The target is acyl-[acyl-carrier-protein]--UDP-N-acetylglucosamine O-acyltransferase from Planctomycetales, possibly just one domain of it.

Target sequence: MATYIADSAVVDPRAEIAEDVHIGPFCVIGPHVTIGRGTRLENSVTVMGHVTIGEENHLFPHTVIGGHPGS

Starting nanobody, numbered sequentially along the chain: DVQLVESGGGSVQAGGSLRLSCAASGKTSSIHQMGWFRQAPGKEREGVAAGITSDGRTYYADSVKGRFTVSLDNAENTVYLQMNSLKPEDTALYYCAAFVLEPLPGGTYILNSYWGQGTQVTVSS

Folding the sequences together gives this model.
């Protein structure tokens, strides 16, 4: 199954996205993020900072991982 | 590093109730969120309900809002799913999952998932 990235998601080209990943609408993925095989991000998930999302994760809508306080 | 033990599945008639439990053990202090997922035959796994440990927020799929309640017992590292007003459409294998956020050397974080074996819920009309 191929990786899917919604048109409205903002994924920095430097991010490393494995196969079989699903990135839902309005997600924001920063440049220092790696996302492992089989992970699903539902709508409006934000991952910023230096974060590795492992394999087979499933993040619910509006989840925020990483980033600076007050951003 | 985290082991999950599920219980509470079974068969009930439509309109009935069941309560699922999932206890986490091992390196539980770094659990970021715990939740319930389900998969019916021929369908993709879907999120049902979850609790975020750090801020107490909960999430429910639209199809279960008002009928299901997720709760976390942080002292026991246990997540519960109270399922009321069950419908045949709720029939599925229900999985507990924990998502653990840990620091790595050099200031990077890793998020890993841990999954239970699943408990069957069958709702007959």
């Amino acid at each position: 199954m191929a990786t899917y990235i919604a048109d409205s998601a903002v994924v920095d080209p430097r991010a490393e996205i494995a196969e079989d990943v699903h990135i839902g609408p309005f997600c924001v993925i920063g440049p220092h993020v790696t996302i492992g095989r089989g992970t699903r991000l539902e709508n409006s998930v934000t991952v910023m900072g230096h974060v590795t999302i492992g394999e087979e994760n499933h993040l619910f809508p509006h989840t925020v991982i990483g980033g600076h306080p007050g951003s | 590093d985290v082991q999950l033990v599920e219980s509470g599945g079974g068969s009930v008639q439509a309109g009935g109730s069941l309560r699922l439990s999932c206890a986490a053990s091992g390196k539980t202090s770094s659990i970021h969120q715990m939740g319930w997922f389900r998969q019916a035959p021929g369908k993709e796994r879907e999120g049902v309900a979850a609790g975020i440990t750090s801020d107490g927020r909960t999430y429910y799929a639209d199809s279960v809002k008002g009928r299901f309640t997720v709760s976390l017992d942080n002292a026991e590292n246990t997540v519960y799913l109270q399922m009321n007003s069950l419908k045949p459409e709720d029939t599925a294998l229900y999985y507990c999952a924990a998502f653990v956020l840990e620091p790595l050397p050099g200031g990077t974080y890793i998020l890993n998932s841990y999954w239970g074996q699943g408990t069957q819920v069958t709702v007959s009309s």

All structures and binding outcomes here are computed predictions, not measurements.

The first candidate is Q33->E/Y59->A. In the starting nanobody, which serves as the parent, Q33 in CDR1 grazes target H58, L59, F60 and T63, while Y59 in CDR2 rests against target F60 and P61. The pair appears highly detrimental to predicted binding and is dropped. The candidate cannot be placed reliably on the target. Losing an aromatic ring or adding a charge at the interface could each be costly, but their effects cannot be separated here.

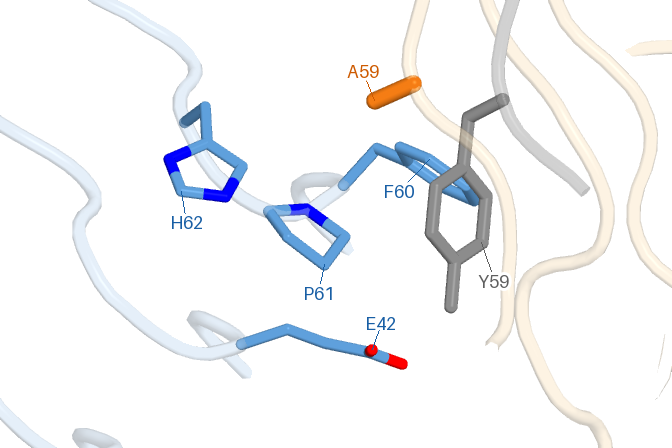
Y59->A with target E42, F60, P61 and H62; close-ups show the old side chain in gray, the new one in orange and target residues in blue. These views use one predicted model apiece and draw its polar contacts as dashes; a bond that most other predictions lack is treated as absent in the text.

S113->Y replaces a CDR3 serine that lies against target N57 and hydrogen-bonds to the backbone of target E55 and E56. Versus the parent, predicted binding is far weaker, so serine stays. No dependable complex emerges. In this parent's surroundings, a large ring may be unable to make up for the serine's short-range hydrogen bonds.

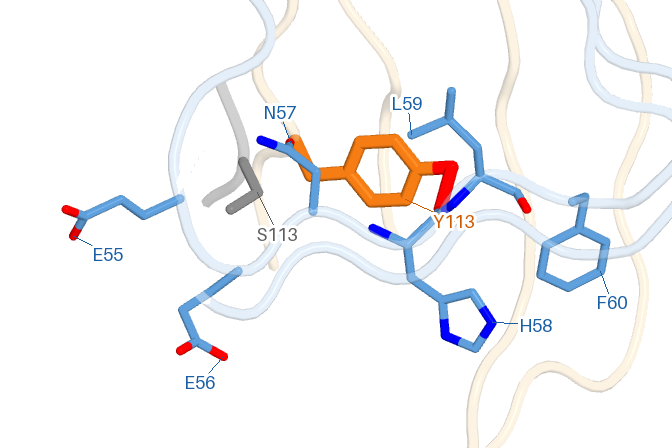
S113->Y beside the target stretch from E55 to F60.

Y59->L/S113->F changes both the tyrosine resting on target F60 and P61 and the serine bonded to the target backbone at E55 and E56. Carrying these mutations, the nanobody is predicted to bind far worse than the parent, and neither is kept. Its position on the target is uncertain. Phenylalanine has no hydroxyl to replace the serine's, though the leucine may share the blame.

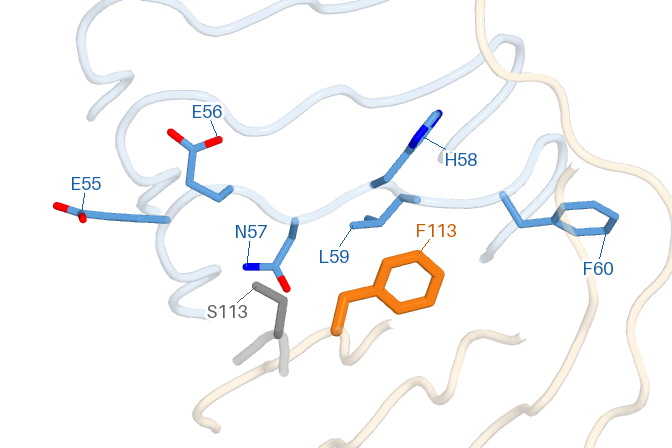
S113->F with target residues E55 through F60.

L101->M alters a CDR3 leucine that only brushes target I65. This candidate is expected to bind the target worse, and leucine is retained. Methionine actually sits more closely against target I65, so the contacts do not explain the result.

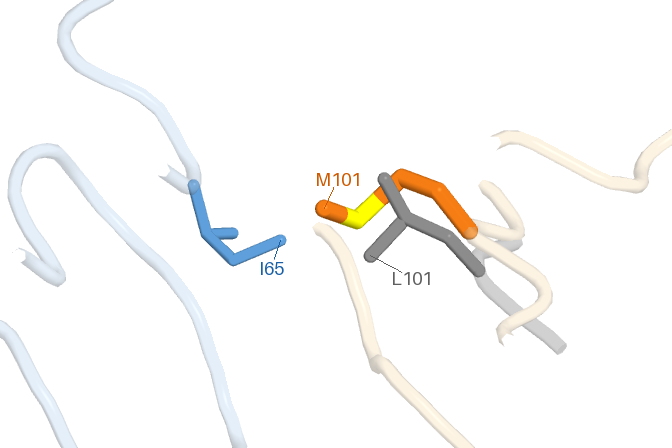
L101->M next to target I65.

I110->T swaps a CDR3 isoleucine lying against target T52 for a smaller, polar residue. The predicted effect is that binding gets stronger, and this candidate becomes the parent. Threonine makes only slight contact with target T52. Its neighbours, binder Y109 and L111, pair with the target backbone like a β-strand, so threonine may keep the β-branched shape that suits a strand while exposing less hydrophobic surface.

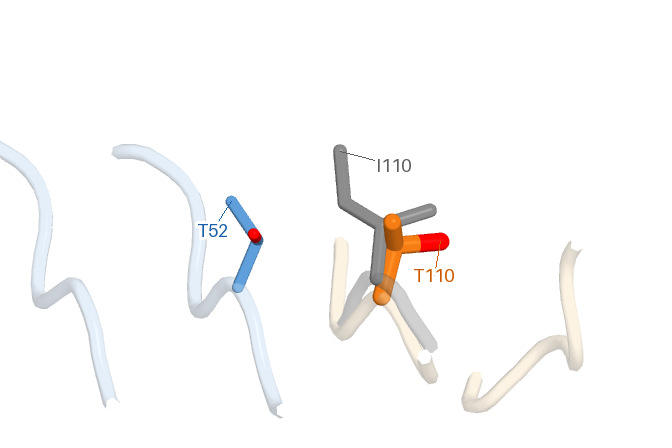
I110->T next to target T52.

I52->E puts a charge at a CDR2 position with no steady target contact. The mutation appears very harmful to modelled binding and is discarded. Glutamate finds no steady partner either, but the interface shifts. Binder F99, S113 and W115 gain interactions with target F60, N57 and H58, respectively. Meanwhile binder R45 loses its salt bridge to target E56, and target N57 loses its contact with binder F99 and its hydrogen bond to the backbone of binder L111. The isoleucine may support the binding surface indirectly.

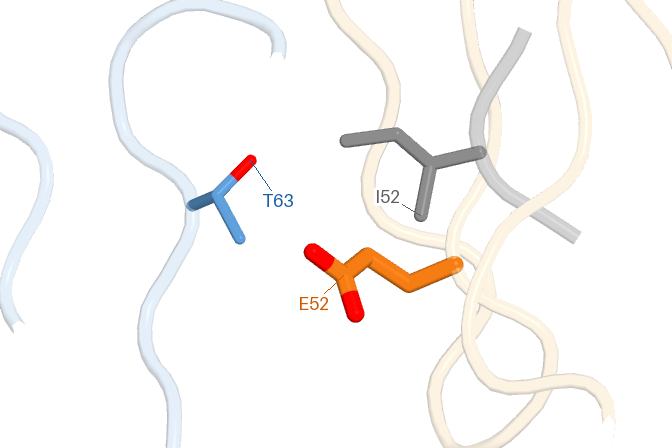
I52->E shown with target T63.

L101->Y places an aromatic ring where the parent's leucine now leans on target I65. Compared with the parent, computed binding is much weaker, and leucine stays. There is no trustworthy bound structure to inspect. Since methionine also fares worse, this site may prefer leucine's compact, branched shape to a longer side chain.

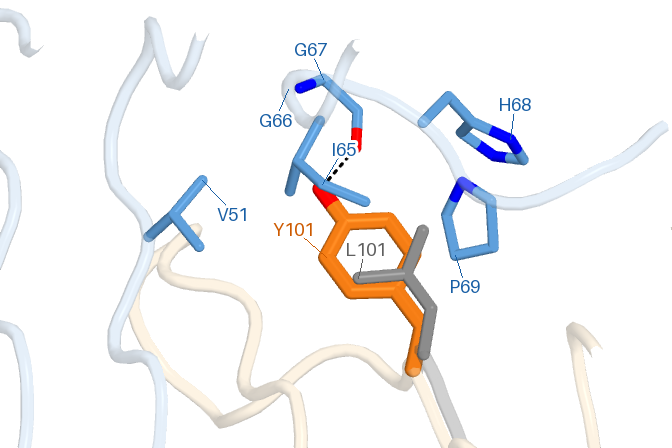
L101->Y with target V51 and the stretch from I65 to P69.

A50->F enlarges a CDR2 alanine that touches target F60. With phenylalanine here, the nanobody is predicted to bind much worse, so the parent stands. The new ring still meets target F60, but the salt bridge from binder R45 to target E56 disappears. The extra bulk probably takes up room that the target's ring needs and nudges the partners out of position.

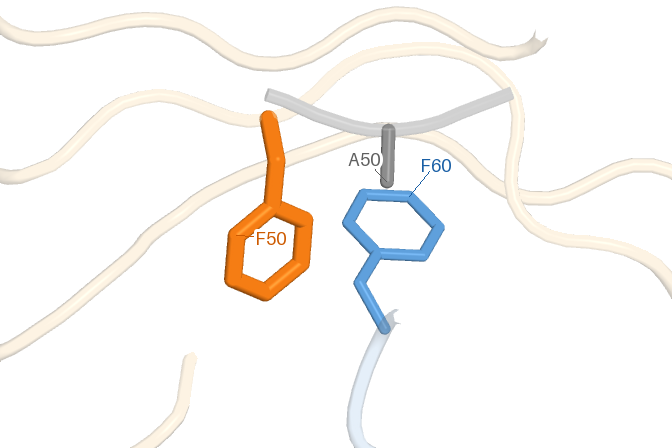
A50->F next to target F60.

Y59->W/F99->E changes the CDR2 tyrosine on target F60 and P61, together with a CDR3 phenylalanine lying against target N57 and H58. This candidate is expected to bind the target better, and both mutations are carried forward. Binder W59 rests on target P61 and H62. Binder E99 contacts target L59 and F60 and hydrogen-bonds to target T63 and the F60 backbone.

Elsewhere, binder Q33 settles against target F60, binder R45 trades its salt bridge for packing and a hydrogen bond with target H58, and binder L111 lets go of target N57. That salt bridge therefore seems dispensable. The broader ring and the new polar contacts could both help, but neither mutation is tested alone.

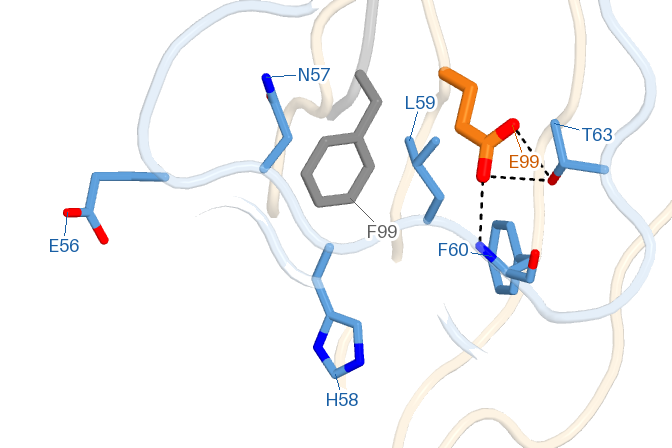
F99->E with target E56 through F60, and T63.

Y109->F removes the hydroxyl from a CDR3 residue whose backbone hydrogen-bonds to that of target H50 and T52. Predicted binding gets neither stronger nor weaker, and tyrosine remains. Phenylalanine makes the same backbone bonds, which suggests that the hydroxyl contributes little.

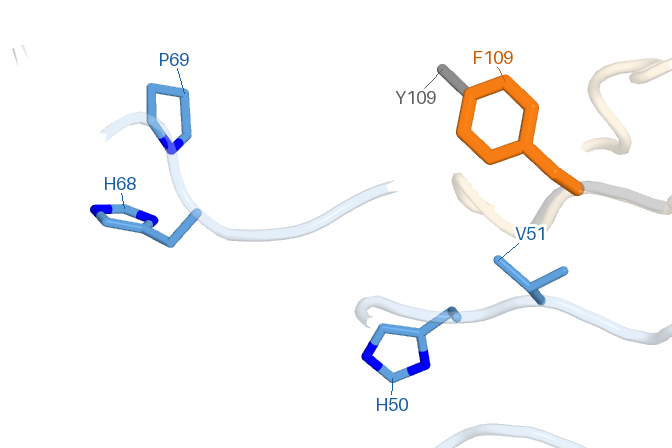
Y109->F with target H50, V51, H68 and P69.

S113->Y returns on the current parent, where the serine touches target N57, hydrogen-bonds to it through its own backbone, and also bonds to the backbone of target H58. This time the mutation appears beneficial to predicted binding, and it is kept. Tyrosine preserves the bond to target N57, lies along target N57 through F60, and hydrogen-bonds to the F60 backbone. Binder E99 gives up its contacts with target L59 and F60, while binder W59 gains one with F60.

The same mutation is strongly disfavored in the starting nanobody. One plausible reading is that replacing binder F99 frees space for the ring, although positions 59 and 110 also differ. A mutation's value depends on the sequence around it.

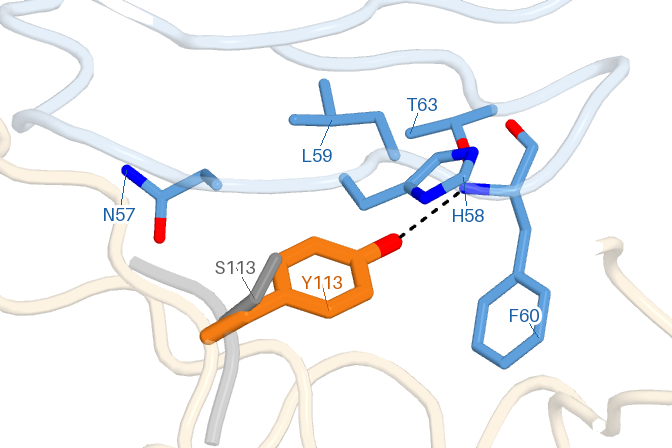
S113->Y with target N57, H58, L59, F60 and T63.

A97->M lengthens a CDR3 alanine that sits against target F60. Relative to the parent, modelled binding is far weaker, so alanine stays. The candidate has no convincing bound arrangement. As at binder position 50, a small side chain may be what lets the target's ring fit.

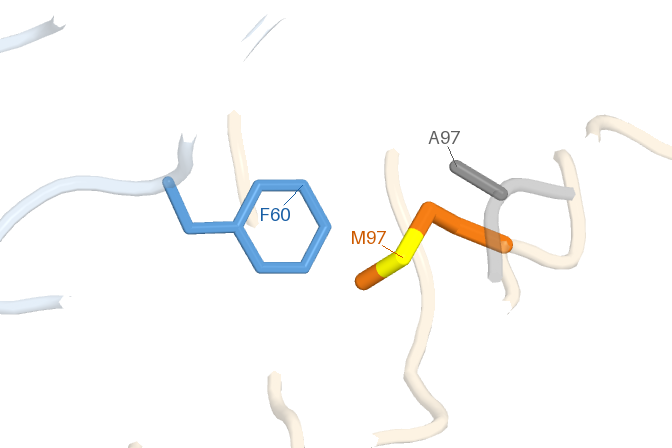
A97->M next to target F60.

N112->T replaces a CDR3 asparagine that hydrogen-bonds to target N57. Carrying threonine, the nanobody is predicted to bind worse than the parent, and the mutation is dropped. Threonine only skims target N57, probably because it lacks the reach of the asparagine amide. A hydrogen bond gained between binder E99 and target T63 apparently does not compensate.

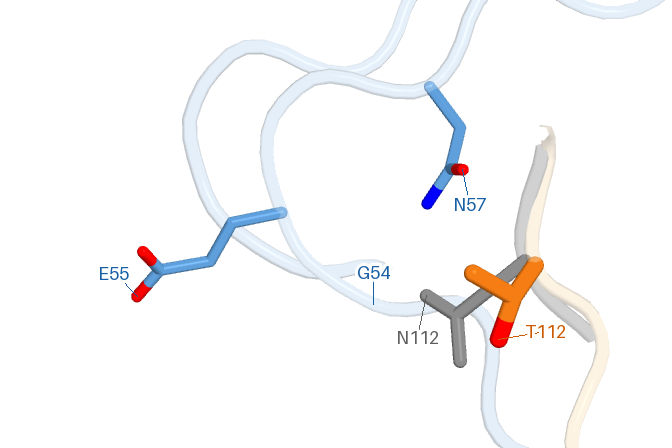
N112->T with target G54, E55 and N57.

T110->W puts a large ring where threonine lightly touches target T52. This candidate is expected to bind the target about the same, so threonine is retained. Tryptophan lies across target T52 and G54, yet, as with the original isoleucine, more contact at this position brings no predicted advantage.

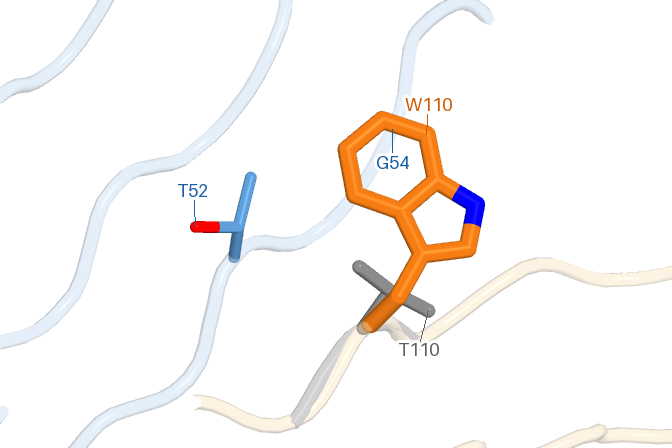
T110->W with target T52 and G54.

T108->R changes a CDR3 threonine resting against target H50. The computed effect is stronger binding, and the candidate becomes the parent. Arginine contacts the same histidine, with no new hydrogen bond or salt bridge. Its long chain and flat guanidinium group may cover the ring better, but the contacts alone do not settle the reason.

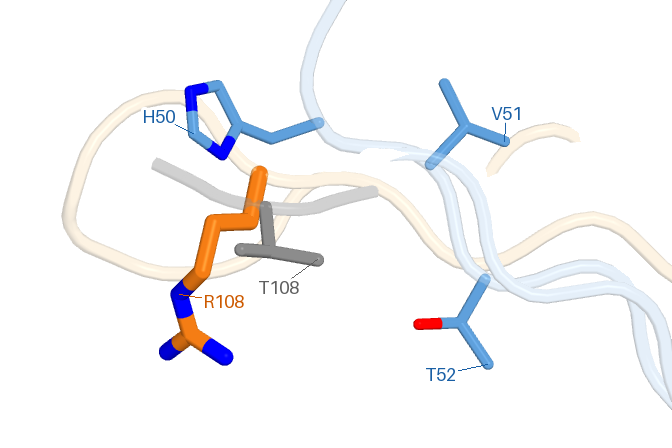
T108->R with target H50, V51 and T52.

G35->S adds a side chain to a CDR1 glycine that just reaches target F60. The mutation appears strongly detrimental to predicted binding, and glycine stays. Serine presses against target F60, and binder L111, Y113 and W115 gain hydrogen bonds along target E56 to H58. However, binder H32 leaves target I65, binder Q33 loses its hydrogen bond to target T63, and binder A97 leaves target F60. Even a small addition beside that ring seems able to displace useful contacts.

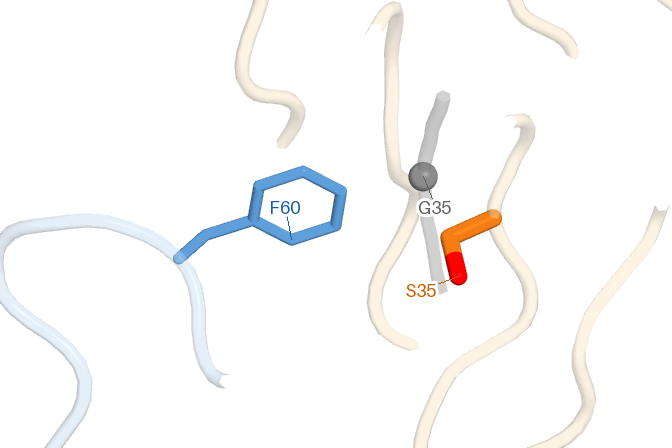
G35->S next to target F60.

T110->P introduces proline where threonine grazes target T52. Against the parent, predicted binding is far weaker, and the mutation is rejected. Proline touches target T52 just as lightly, while binder Y109 and L111 gain contact with target V51 and binder R108 loses target H50. Because even tryptophan is tolerated here, the likely problem is proline's constrained backbone, which may distort the paired strand.

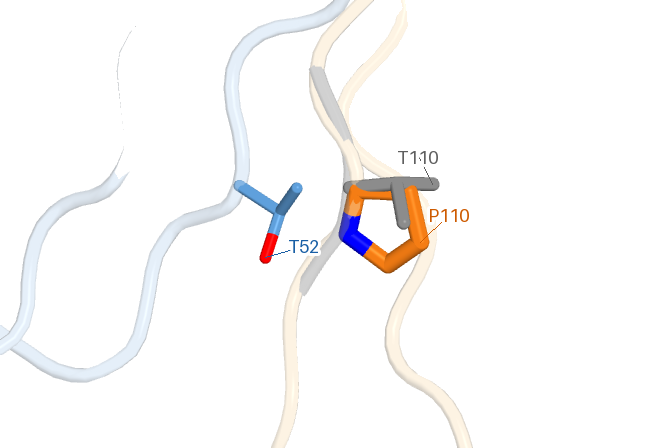
T110->P next to target T52.

The best design overall carries Y59->W/F99->E/T108->R/I110->T/S113->Y. It is predicted to bind far better than the starting nanobody, and its interface is modelled with confidence.

Final sequence: DVQLVESGGGSVQAGGSLRLSCAASGKTSSIHQMGWFRQAPGKEREGVAAGITSDGRTWYADSVKGRFTVSLDNAENTVYLQMNSLKPEDTALYYCAAEVLEPLPGGRYTLNYYWGQGTQVTVSS

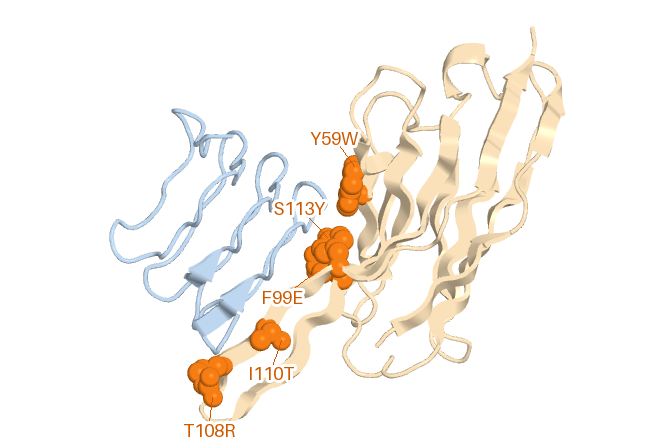
The final complex, with the target in pale blue, the binder in pale orange and the side chains that differ from the start as orange spheres.

The predictions favor a binder that pairs CDR3 with the target's backbone at H50, T52 and G54. Binder Y109 and L111 supply those bonds, and L111 also tucks against target I53, L59 and I65. Along this binder segment, the preferred choices are arginine at 108, either tyrosine or phenylalanine at 109, threonine or tryptophan at 110, and asparagine at 112 to reach target N57.

They also favor enclosing target F60 with binder Q33 and the aromatic F37, W59 and Y113, while binder G35, A50 and A97 stay small. Tyrosine at 113 is favored only in the background containing W59, E99 and T110. Around this core, binder H32 and L101 cover target I65, binder R45 and W115 meet target H58, and binder E44 forms a salt bridge with target R40.

The predictions argue against added bulk at binder positions 35, 50 and 97, longer side chains at 101, glutamate at 52 and proline at 110. Extra contact is a poor guide by itself, since room for target F60 and an undistorted CDR3 strand appear to matter more.